The surface in question was a strand and a neighbouring helix on a small DUF2969 domain-containing protein from Enterococcaceae. It offered a nanobody a mix of backbone, hydrophobic side chains and acidic groups. Every structure and outcome described here was computed, and none of it rests on a binding experiment.

The target sequence, possibly one domain of the full protein: MKKNKDIQVQVVETTKQIDGTNYDVTQLAIGKKTIGEVLHYGPKSFVSFMNEEEIQTDRSLDAAIETILMRWNLQE

The starting nanobody: EVQLVESGGGVVQPGGSLRLSCAASGFTMGSHTPYWYRQAAGIERELIASITRSGRIYYVKSVKGRFTISRDNSENTMYLQMNSLRAEDTGLYYCATWRRDIDPETITYHWGQGTLVTVSS

Predicted starting complex, target first:
């Protein structure tokens, strides 16, 4: 049987200024490559982005992260 | 330790049915989002179904209407009911999940060894 391989995704907390407003951002990376990020608009408003394209708004950070991971498809 | 064990694979004729199981240990399945993936020879692994912590369900177009994902939190087990099987459904079926660690903050994706499904006429 093939040995299972775990995939590590680094979570990087940062900030971005967009049109003069600072947002907390959660970035997801595998190795040195950023695969997506989540902008924190509020306590129940988290917007996921991949390849600079807005994907959707979720009501929690974990849901927004899940959106990125599902769309990324973990294909490597 | 996190462990996922798939079972229920086998050989079936086109149009037949199989029920796959994914038994989890080392974590509570109901507090995570589990996934079903499959991999056919010469093809990259494909996400086919998932059920979120809140119970929302995803299916890829090629299986929607034929496969049903479900979860039994009391048995810490996820299921995939596969109906109307086709030759192109042949492959190794994996369950997977991811866990968020907090020191350092990382996400680790875990999957099992897989269970083989063969659809042949």
């Amino acid at each position: 049987m093939k040995k299972n391989k775990d995939i590590q995704v680094q979570v990087v907390e940062t900030t971005k200024q967009i049109d003069g407003t600072n947002y907390d951002v959660t970035q997801l990376a595998i190795g040195k490559k950023t695969i997506g990020e989540v902008l924190h608009y509020g306590p129940k408003s988290f917007v996921s982005f991949m390849n600079e394209e807005e994907i959707q708004t979720d009501r929690s950070l974990d849901a927004a992260i899940e959106t990125i991971l599902m769309r990324w498809n973990l294909q490597e | 330790e996190v462990q996922l064990v798939e079972s229920g694979g086998g050989v079936v004729q086109p149009g037949g049915s199989l029920r796959l199981s994914c038994a989890a240990s080392g974590f509570t399945m109901g507090s995570h989002t589990p996934y079903w993936y499959r991999q056919a020879a010469g093809i990259e692994r494909e996400l086919i179904a998932s059920i979120t912590r809140s119970g929302r369900i995803y299916y890829v177009k090629s299986v929607k209407g034929r496969f049903t994902i479900s979860r039994d939190n009391s048995e810490n087990t996820m299921y995939l009911q596969m109906n109307s099987l086709r030759a192109e459904d042949t492959g190794l079926y994996y369950c997977a999940t991811w866990r968020r660690d907090i020191d350092p903050e990382t996400i680790t994706y875990h999957w099992g060894q897989g269970t083989l499904v063969t659809v042949s006429s």

Residues are numbered sequentially along each chain, with no antibody numbering scheme. Each variant was made from the running best and compared with it. At the outset that was the starting nanobody, which could not be placed on the target with confidence.

The first variant combined T33N in the binder's CDR1 loop with R100V and I107Q in CDR3, and it was predicted to bind worse. The mutations removed a positive charge and made a hydrophobic position polar, but without a reliable binding mode there were no contacts to explain the result.

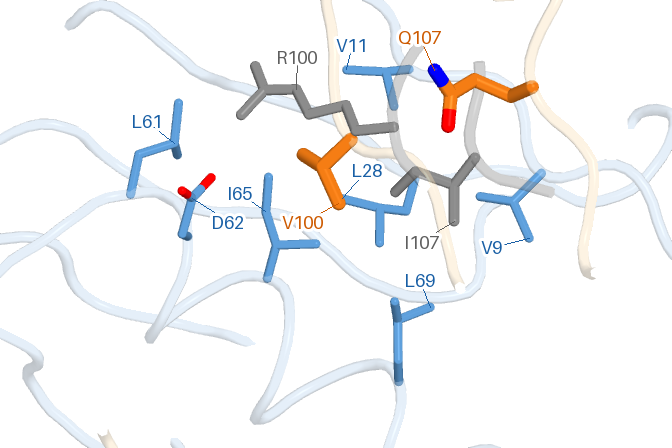
I107Q and R100V near target Val9, Val11, Asp62 and Leu69, with old side chains in gray, new ones in orange and target residues in blue. In every panel, a dashed line is a polar contact in that particular model; only those that persist from model to model count as bonds in the text.

T108Q and H110K, both in CDR3, came out behind in the prediction. They gave the loop longer, more flexible polar side chains, and the nanobody's position on the target remained uncertain.

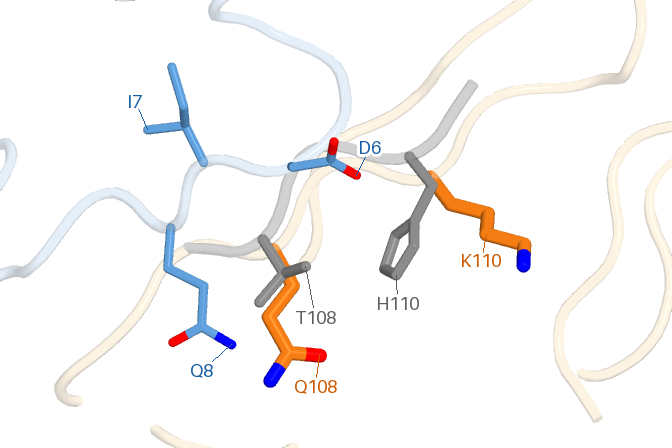
T108Q and H110K beside target Asp6, Ile7 and Gln8.

R53M in CDR2, together with R100L and I107P in CDR3, was expected to hurt. Two arginines became hydrophobic, and the proline removed a backbone hydrogen bond donor. Again, no dependable complex emerged to show which change mattered.

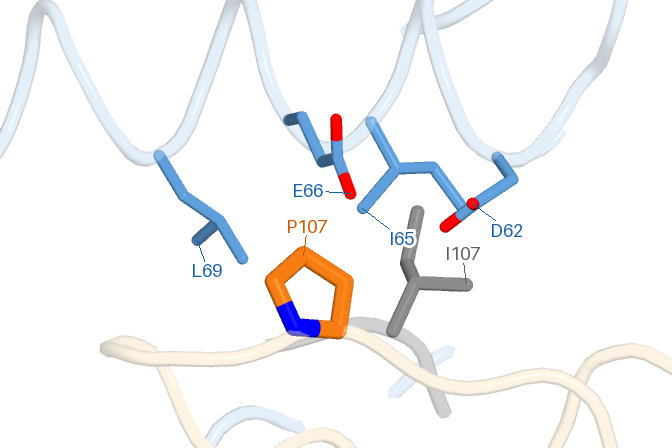
I107P near target Asp62, Ile65, Glu66 and Leu69, with the old binder laid onto the new pose.

The combination of R53H, R100F and T108N was predicted to bind worse. Putting rings in place of the same two arginines left the binding mode unresolved, so the starting sequence remained the running best.

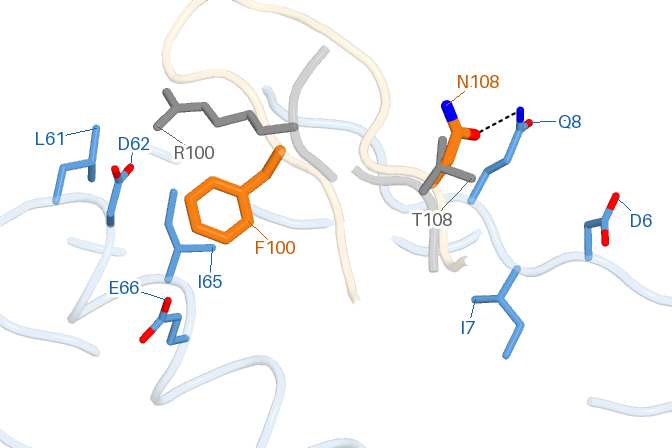
R100F and T108N with target residues including Asp6, Gln8, Asp62 and Glu66.

Y35L in CDR1, with P104R and Y109F in CDR3, came out far ahead in the prediction. The nanobody now had a well-defined place on the target. Its Phe109 made a backbone-to-backbone hydrogen bond with target Ile7 and nestled against Val9, Leu69, Trp72 and Leu74. Binder Arg104 formed a salt bridge with target Asp62, while binder Leu35 had no consistent contact.

Phenylalanine lacks tyrosine's hydroxyl, which may have suited that hydrophobic patch, and arginine complemented the acidic helix. No single mutation could be credited, though, and all three were carried forward.

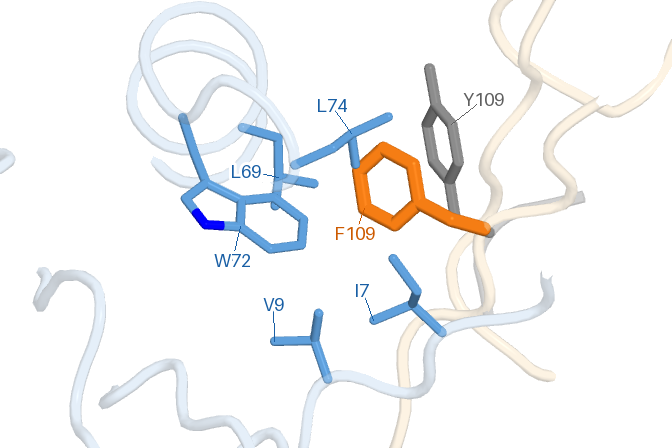
Y109F among target Ile7, Val9, Leu69, Trp72 and Leu74.

Y58W in CDR2, plus E105L and T108H in CDR3, was predicted to destabilize the complex. Binder Tyr58 had rested on target Met70, whereas the tryptophan found no steady partner. Leu105 kept the backbone hydrogen bond to target Val11, and His108 packed against target Gln8, which the threonine had only grazed. Meanwhile, binder Phe109 lost touch with target Val9 and Leu69. The lost hydrophobic packing plausibly outweighed the gains at Gln8.

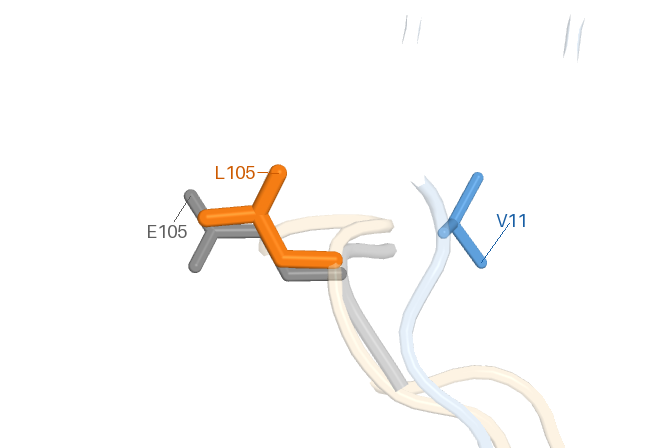
E105L next to target Val11.

A variant carrying Y58D, W98N and T108N was predicted to bind far worse, and it could no longer be placed reliably. In the running best, binder Tyr58 covered target Met70 and binder Trp98 lay against target Glu66 and Leu69, while Thr108 hardly touched the target strand. Trading two aromatic rings for small polar groups was the likeliest cause.

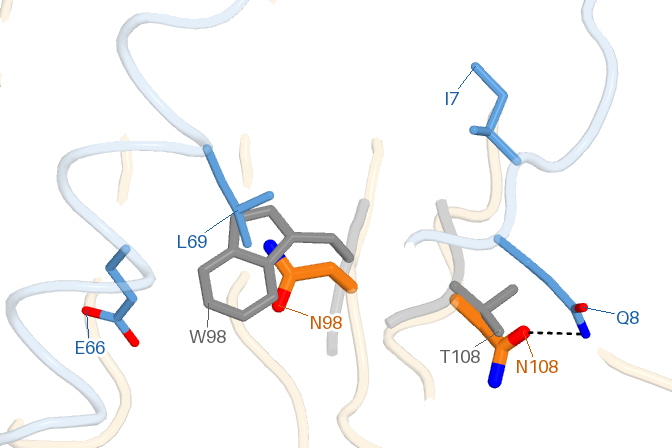
T108N and W98N near target Ile7, Gln8, Glu66 and Leu69.

Together, the CDR3 mutations E105G and I107F were expected to hurt. Both positions kept their backbone hydrogen bonds, to target Val11 and Val9 respectively, and the phenylalanine added target Ile65 to the isoleucine's contacts with Val11 and Leu69. Elsewhere, binder Leu47 and Tyr58 left target Met70 as binder Ser50 moved against it. These mixed changes gave no clear explanation, although glycine may have made the loop more costly to hold in place.

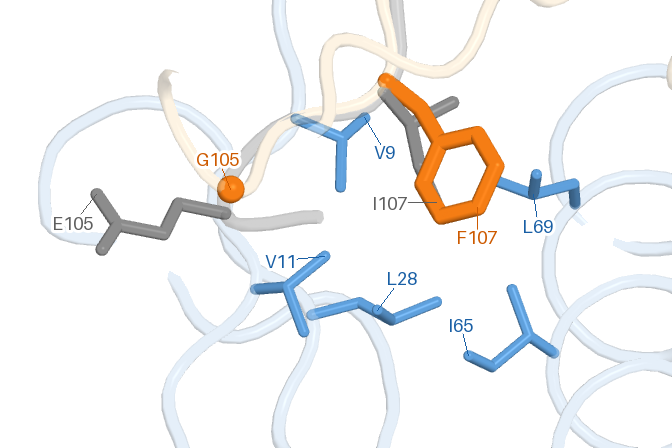
I107F and E105G with target Val9, Val11, Leu28, Ile65 and Leu69.

T33S in CDR1 and R53K in CDR2 were predicted to stabilize the complex. Binder Thr33 had brushed target Glu66, and the serine made no steady contact. Binder Arg53 had a backbone hydrogen bond to the same glutamate, which the lysine only skimmed. The benefit may therefore have been indirect: binder Ser50 gained a hydrogen bond to the backbone of target Met70, and binder Leu47 moved from Met70 to target Arg71 and Asn73. Both mutations joined the running best.

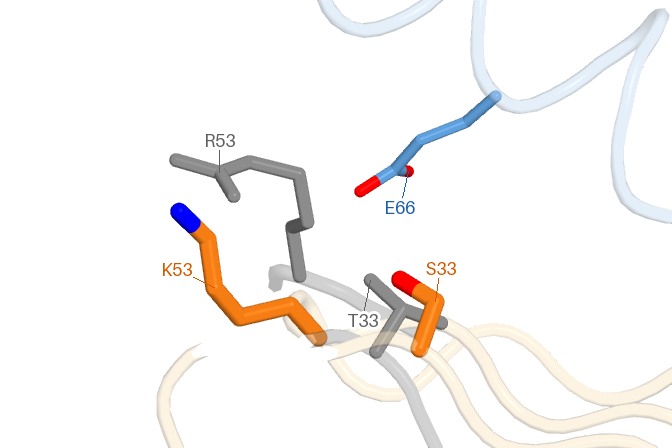
R53K and T33S around target Glu66.

With K53A in CDR2 and I107W and H110R in CDR3, the nanobody was predicted to bind better. Like the isoleucine, Trp107 held the backbone of target Val9 and touched Leu69, but it gave up Val11 and spread along the helix over Asp62, Ile65 and Glu66. Arg110 turned the histidine's hydrogen bond with target Asp6 into a salt bridge, and Ala53 restored the backbone hydrogen bond to target Glu66.

The binder also shifted, bringing its Leu35 against target Met70 and Asn73 while its Tyr37 lost contacts at the helix end. Broader packing and better charge pairing were plausible contributors, and all three mutations were kept.

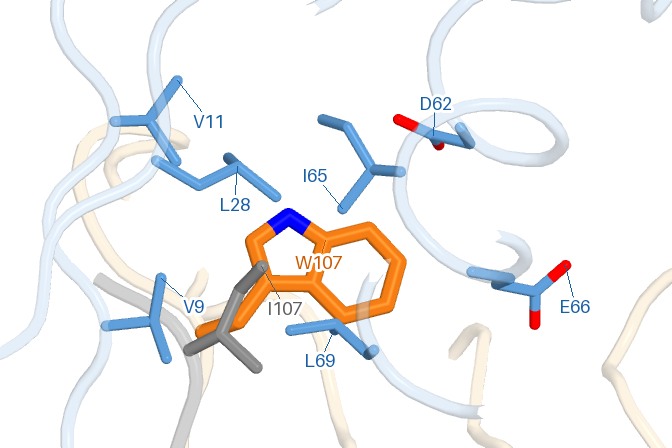
I107W with target residues including Val9, Asp62, Ile65, Glu66 and Leu69.

R56N in CDR2, paired with R110H in CDR3, came out far behind in the prediction. Binder Arg56 had formed a salt bridge with target Asp58 and hydrogen bonds to target Thr67 and the backbone of Ala63. The shorter, neutral asparagine held none of them. His110 made a hydrogen bond to target Asp6 in place of the salt bridge, so the likely problem was lost charge pairing on both loops.

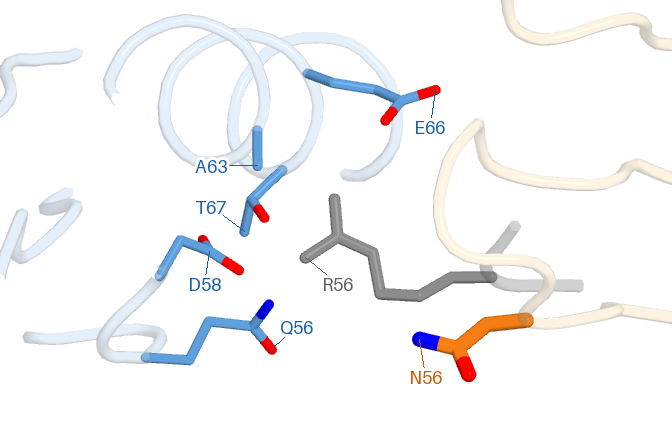
R56N near target Gln56, Asp58, Ala63, Glu66 and Thr67.

S54D in CDR2, alongside the reversions W107I and R110H, was expected to hurt badly. Binder Ser54 had lightly touched target Ala63 and Glu66, and the aspartate put a negative charge close to that glutamate. Ile107 returned to target Val11 and Leu69, giving up most of the tryptophan's reach along the helix. The salt bridges to target Asp6 and Asp58 also disappeared. Repulsion, reduced packing and lost ion pairs could each have contributed.

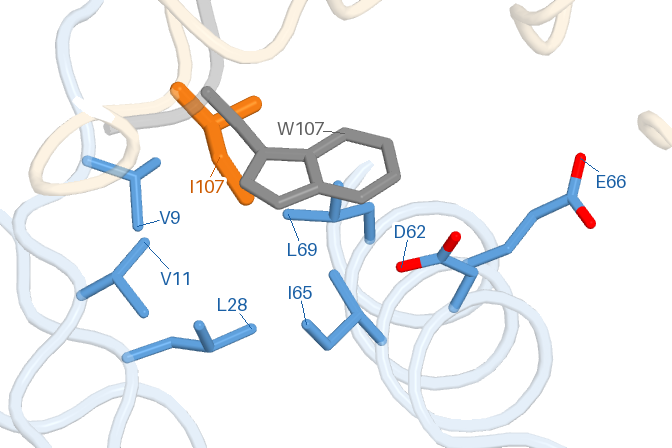
W107I with target residues including Val9, Val11, Ile65, Glu66 and Leu69.

S54L and R110K left predicted binding about the same. Leu54 packed against target Asp62, Ala63 and Glu66, where the serine had made little contact, and Lys110 preserved the salt bridge to target Asp6. Losses elsewhere, including the hydrogen bond from binder Ser33 to target Glu66, may have offset the new packing. The running best stayed as it was.

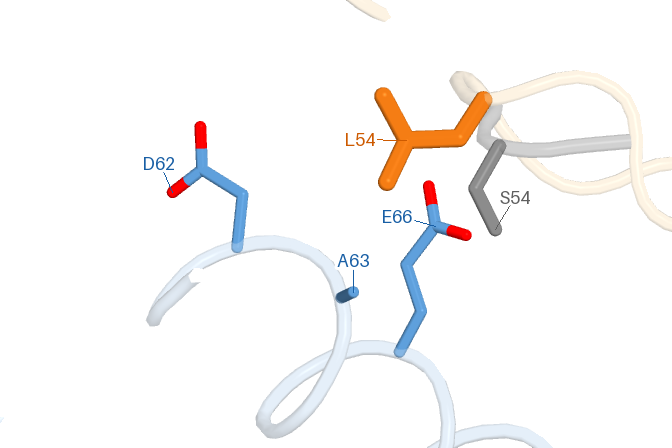
S54L beside target Asp62, Ala63 and Glu66.

T52K and A53K in CDR2, with T106I in CDR3, were predicted to destabilize the complex severely. Binder Thr52 had packed against target Glu66 and Met70, and the lysine kept only Met70. Lys53 retained the backbone hydrogen bond to Glu66, but neither lysine formed a salt bridge. Ile106 sat on target Gln8, whereas the threonine had sat on Gln10. The binder shifted, and its Leu35 and Tyr37 lost contacts with target Asn73, suggesting that the larger side chains fitted the previous arrangement poorly.

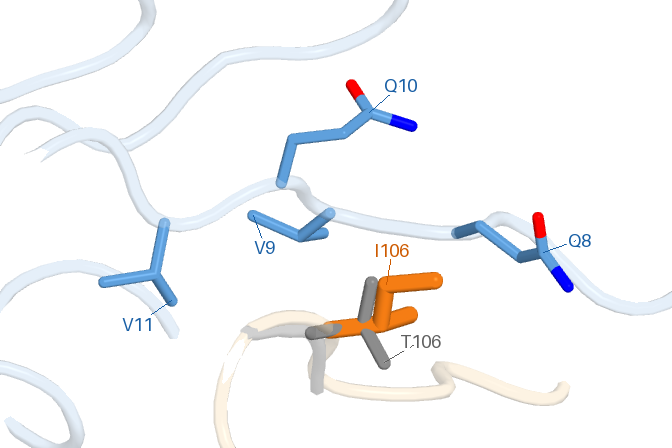
T106I along target Gln8, Val9, Gln10 and Val11.

The variant with S54D, T106I and W107V was predicted to bind much worse. In a shifted pose, Asp54 found a hydrogen bond to target Ser60, and position 106 again moved from target Gln10 to Gln8. Val107 kept the backbone bond to target Val9 but none of the tryptophan's packing, probably because it was too short to reach the helix.

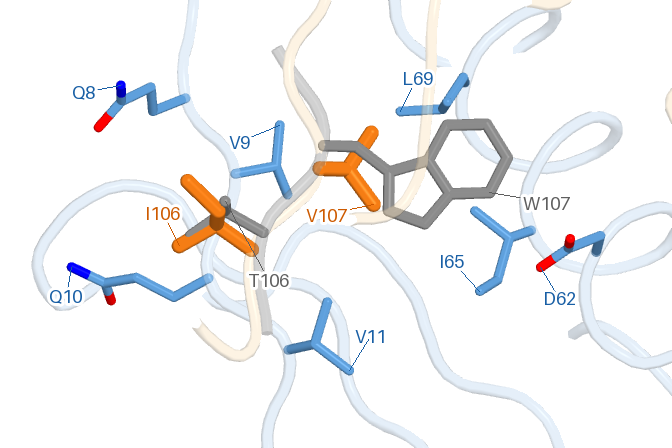
W107V and T106I with target residues including Gln8, Val9, Gln10, Ile65 and Leu69.

R56N and Y58S, both in CDR2, were expected to hurt substantially. Neither new side chain made steady contact, so the arginine's bonds to target Asp58, Ala63 and Thr67 were gone, along with the tyrosine's packing against target Leu74. The binder moved, and a new salt bridge from its Glu1 to target Lys3 apparently could not make up the difference.

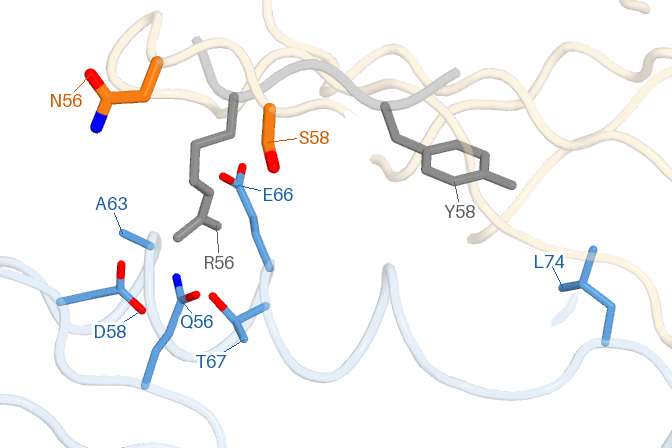
R56N and Y58S near target Asp58, Ala63, Thr67 and Leu74.

S54H and R56E in CDR2, with E105V in CDR3, came out far behind in the prediction. The pose shifted, with His54 packing against target Ala63 and Val105 keeping the backbone bond to target Val11. Binder Glu56, however, merely grazed target Gln56 and made none of the arginine's bonds. Reversing a charge that had paired with target Asp58 was probably a major cost.

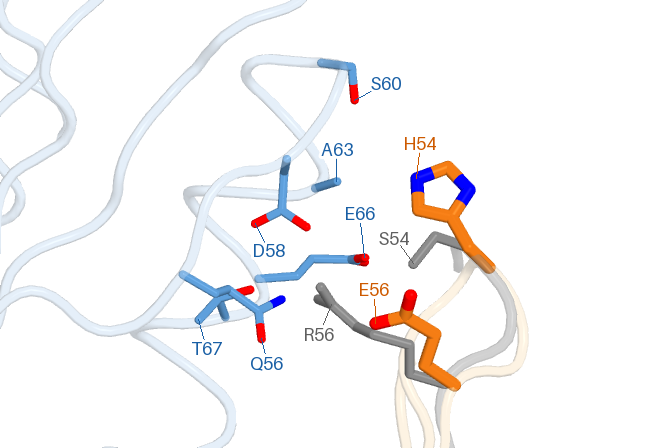
R56E and S54H near target Gln56, Asp58, Ala63, Glu66 and Thr67.

The best design overall carried T33S, Y35L, R53A, P104R, I107W, Y109F and H110R. It had a confidently modelled interface and was predicted to bind far better than the starting nanobody.

Its sequence: EVQLVESGGGVVQPGGSLRLSCAASGFTMGSHSPLWYRQAAGIERELIASITASGRIYYVKSVKGRFTISRDNSENTMYLQMNSLRAEDTGLYYCATWRRDIDRETWTFRWGQGTLVTVSS

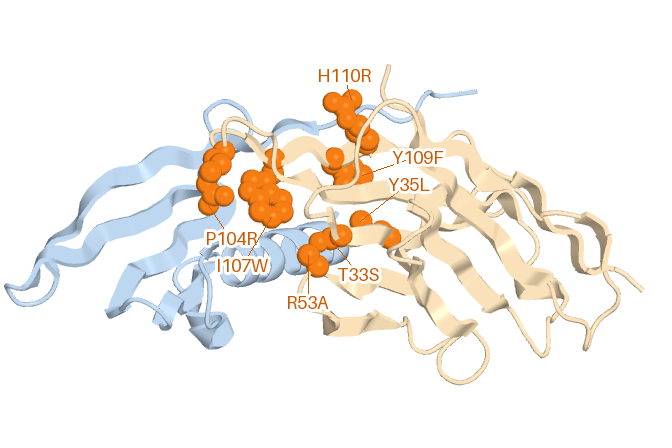
The whole final complex, with the target in pale blue, the binder in pale orange and side chains that differ from the start as orange spheres.

On this target, the predictions favored a CDR3 that paired with the strand, with the backbones of binder positions 105, 107 and 109 bonded to target Val11, Val9 and Ile7. The bonds at 105 and 107 survived several side chain changes, so they alone did not distinguish better designs. The preferred side chains were aromatic at binder 98, 107 and 109, with Trp98 and Trp107 lying against the helix. Binder Leu35, Leu47 and Tyr58 covered the helix end around target Met70, Asn73 and Leu74.

The predictions also favored positive charge where it could reach an acidic partner: arginine at binder 56 for target Asp58, arginine at 100 for target Asp62, and arginine or lysine at 110 for target Asp6. Around target Glu66, the best design used the small residues Ser33, Thr52 and Ala53.

Because mutations always came in groups, the warnings are inferences too. Variants fared worse in the predictions when they replaced binder Arg56, Tyr58 or Trp98, shrank Trp107, returned 110 to histidine, or put aspartate at 54 or isoleucine at 106. The favored binder paired with the strand, covered the helix's hydrophobic face and kept its salt bridges to the target's aspartates.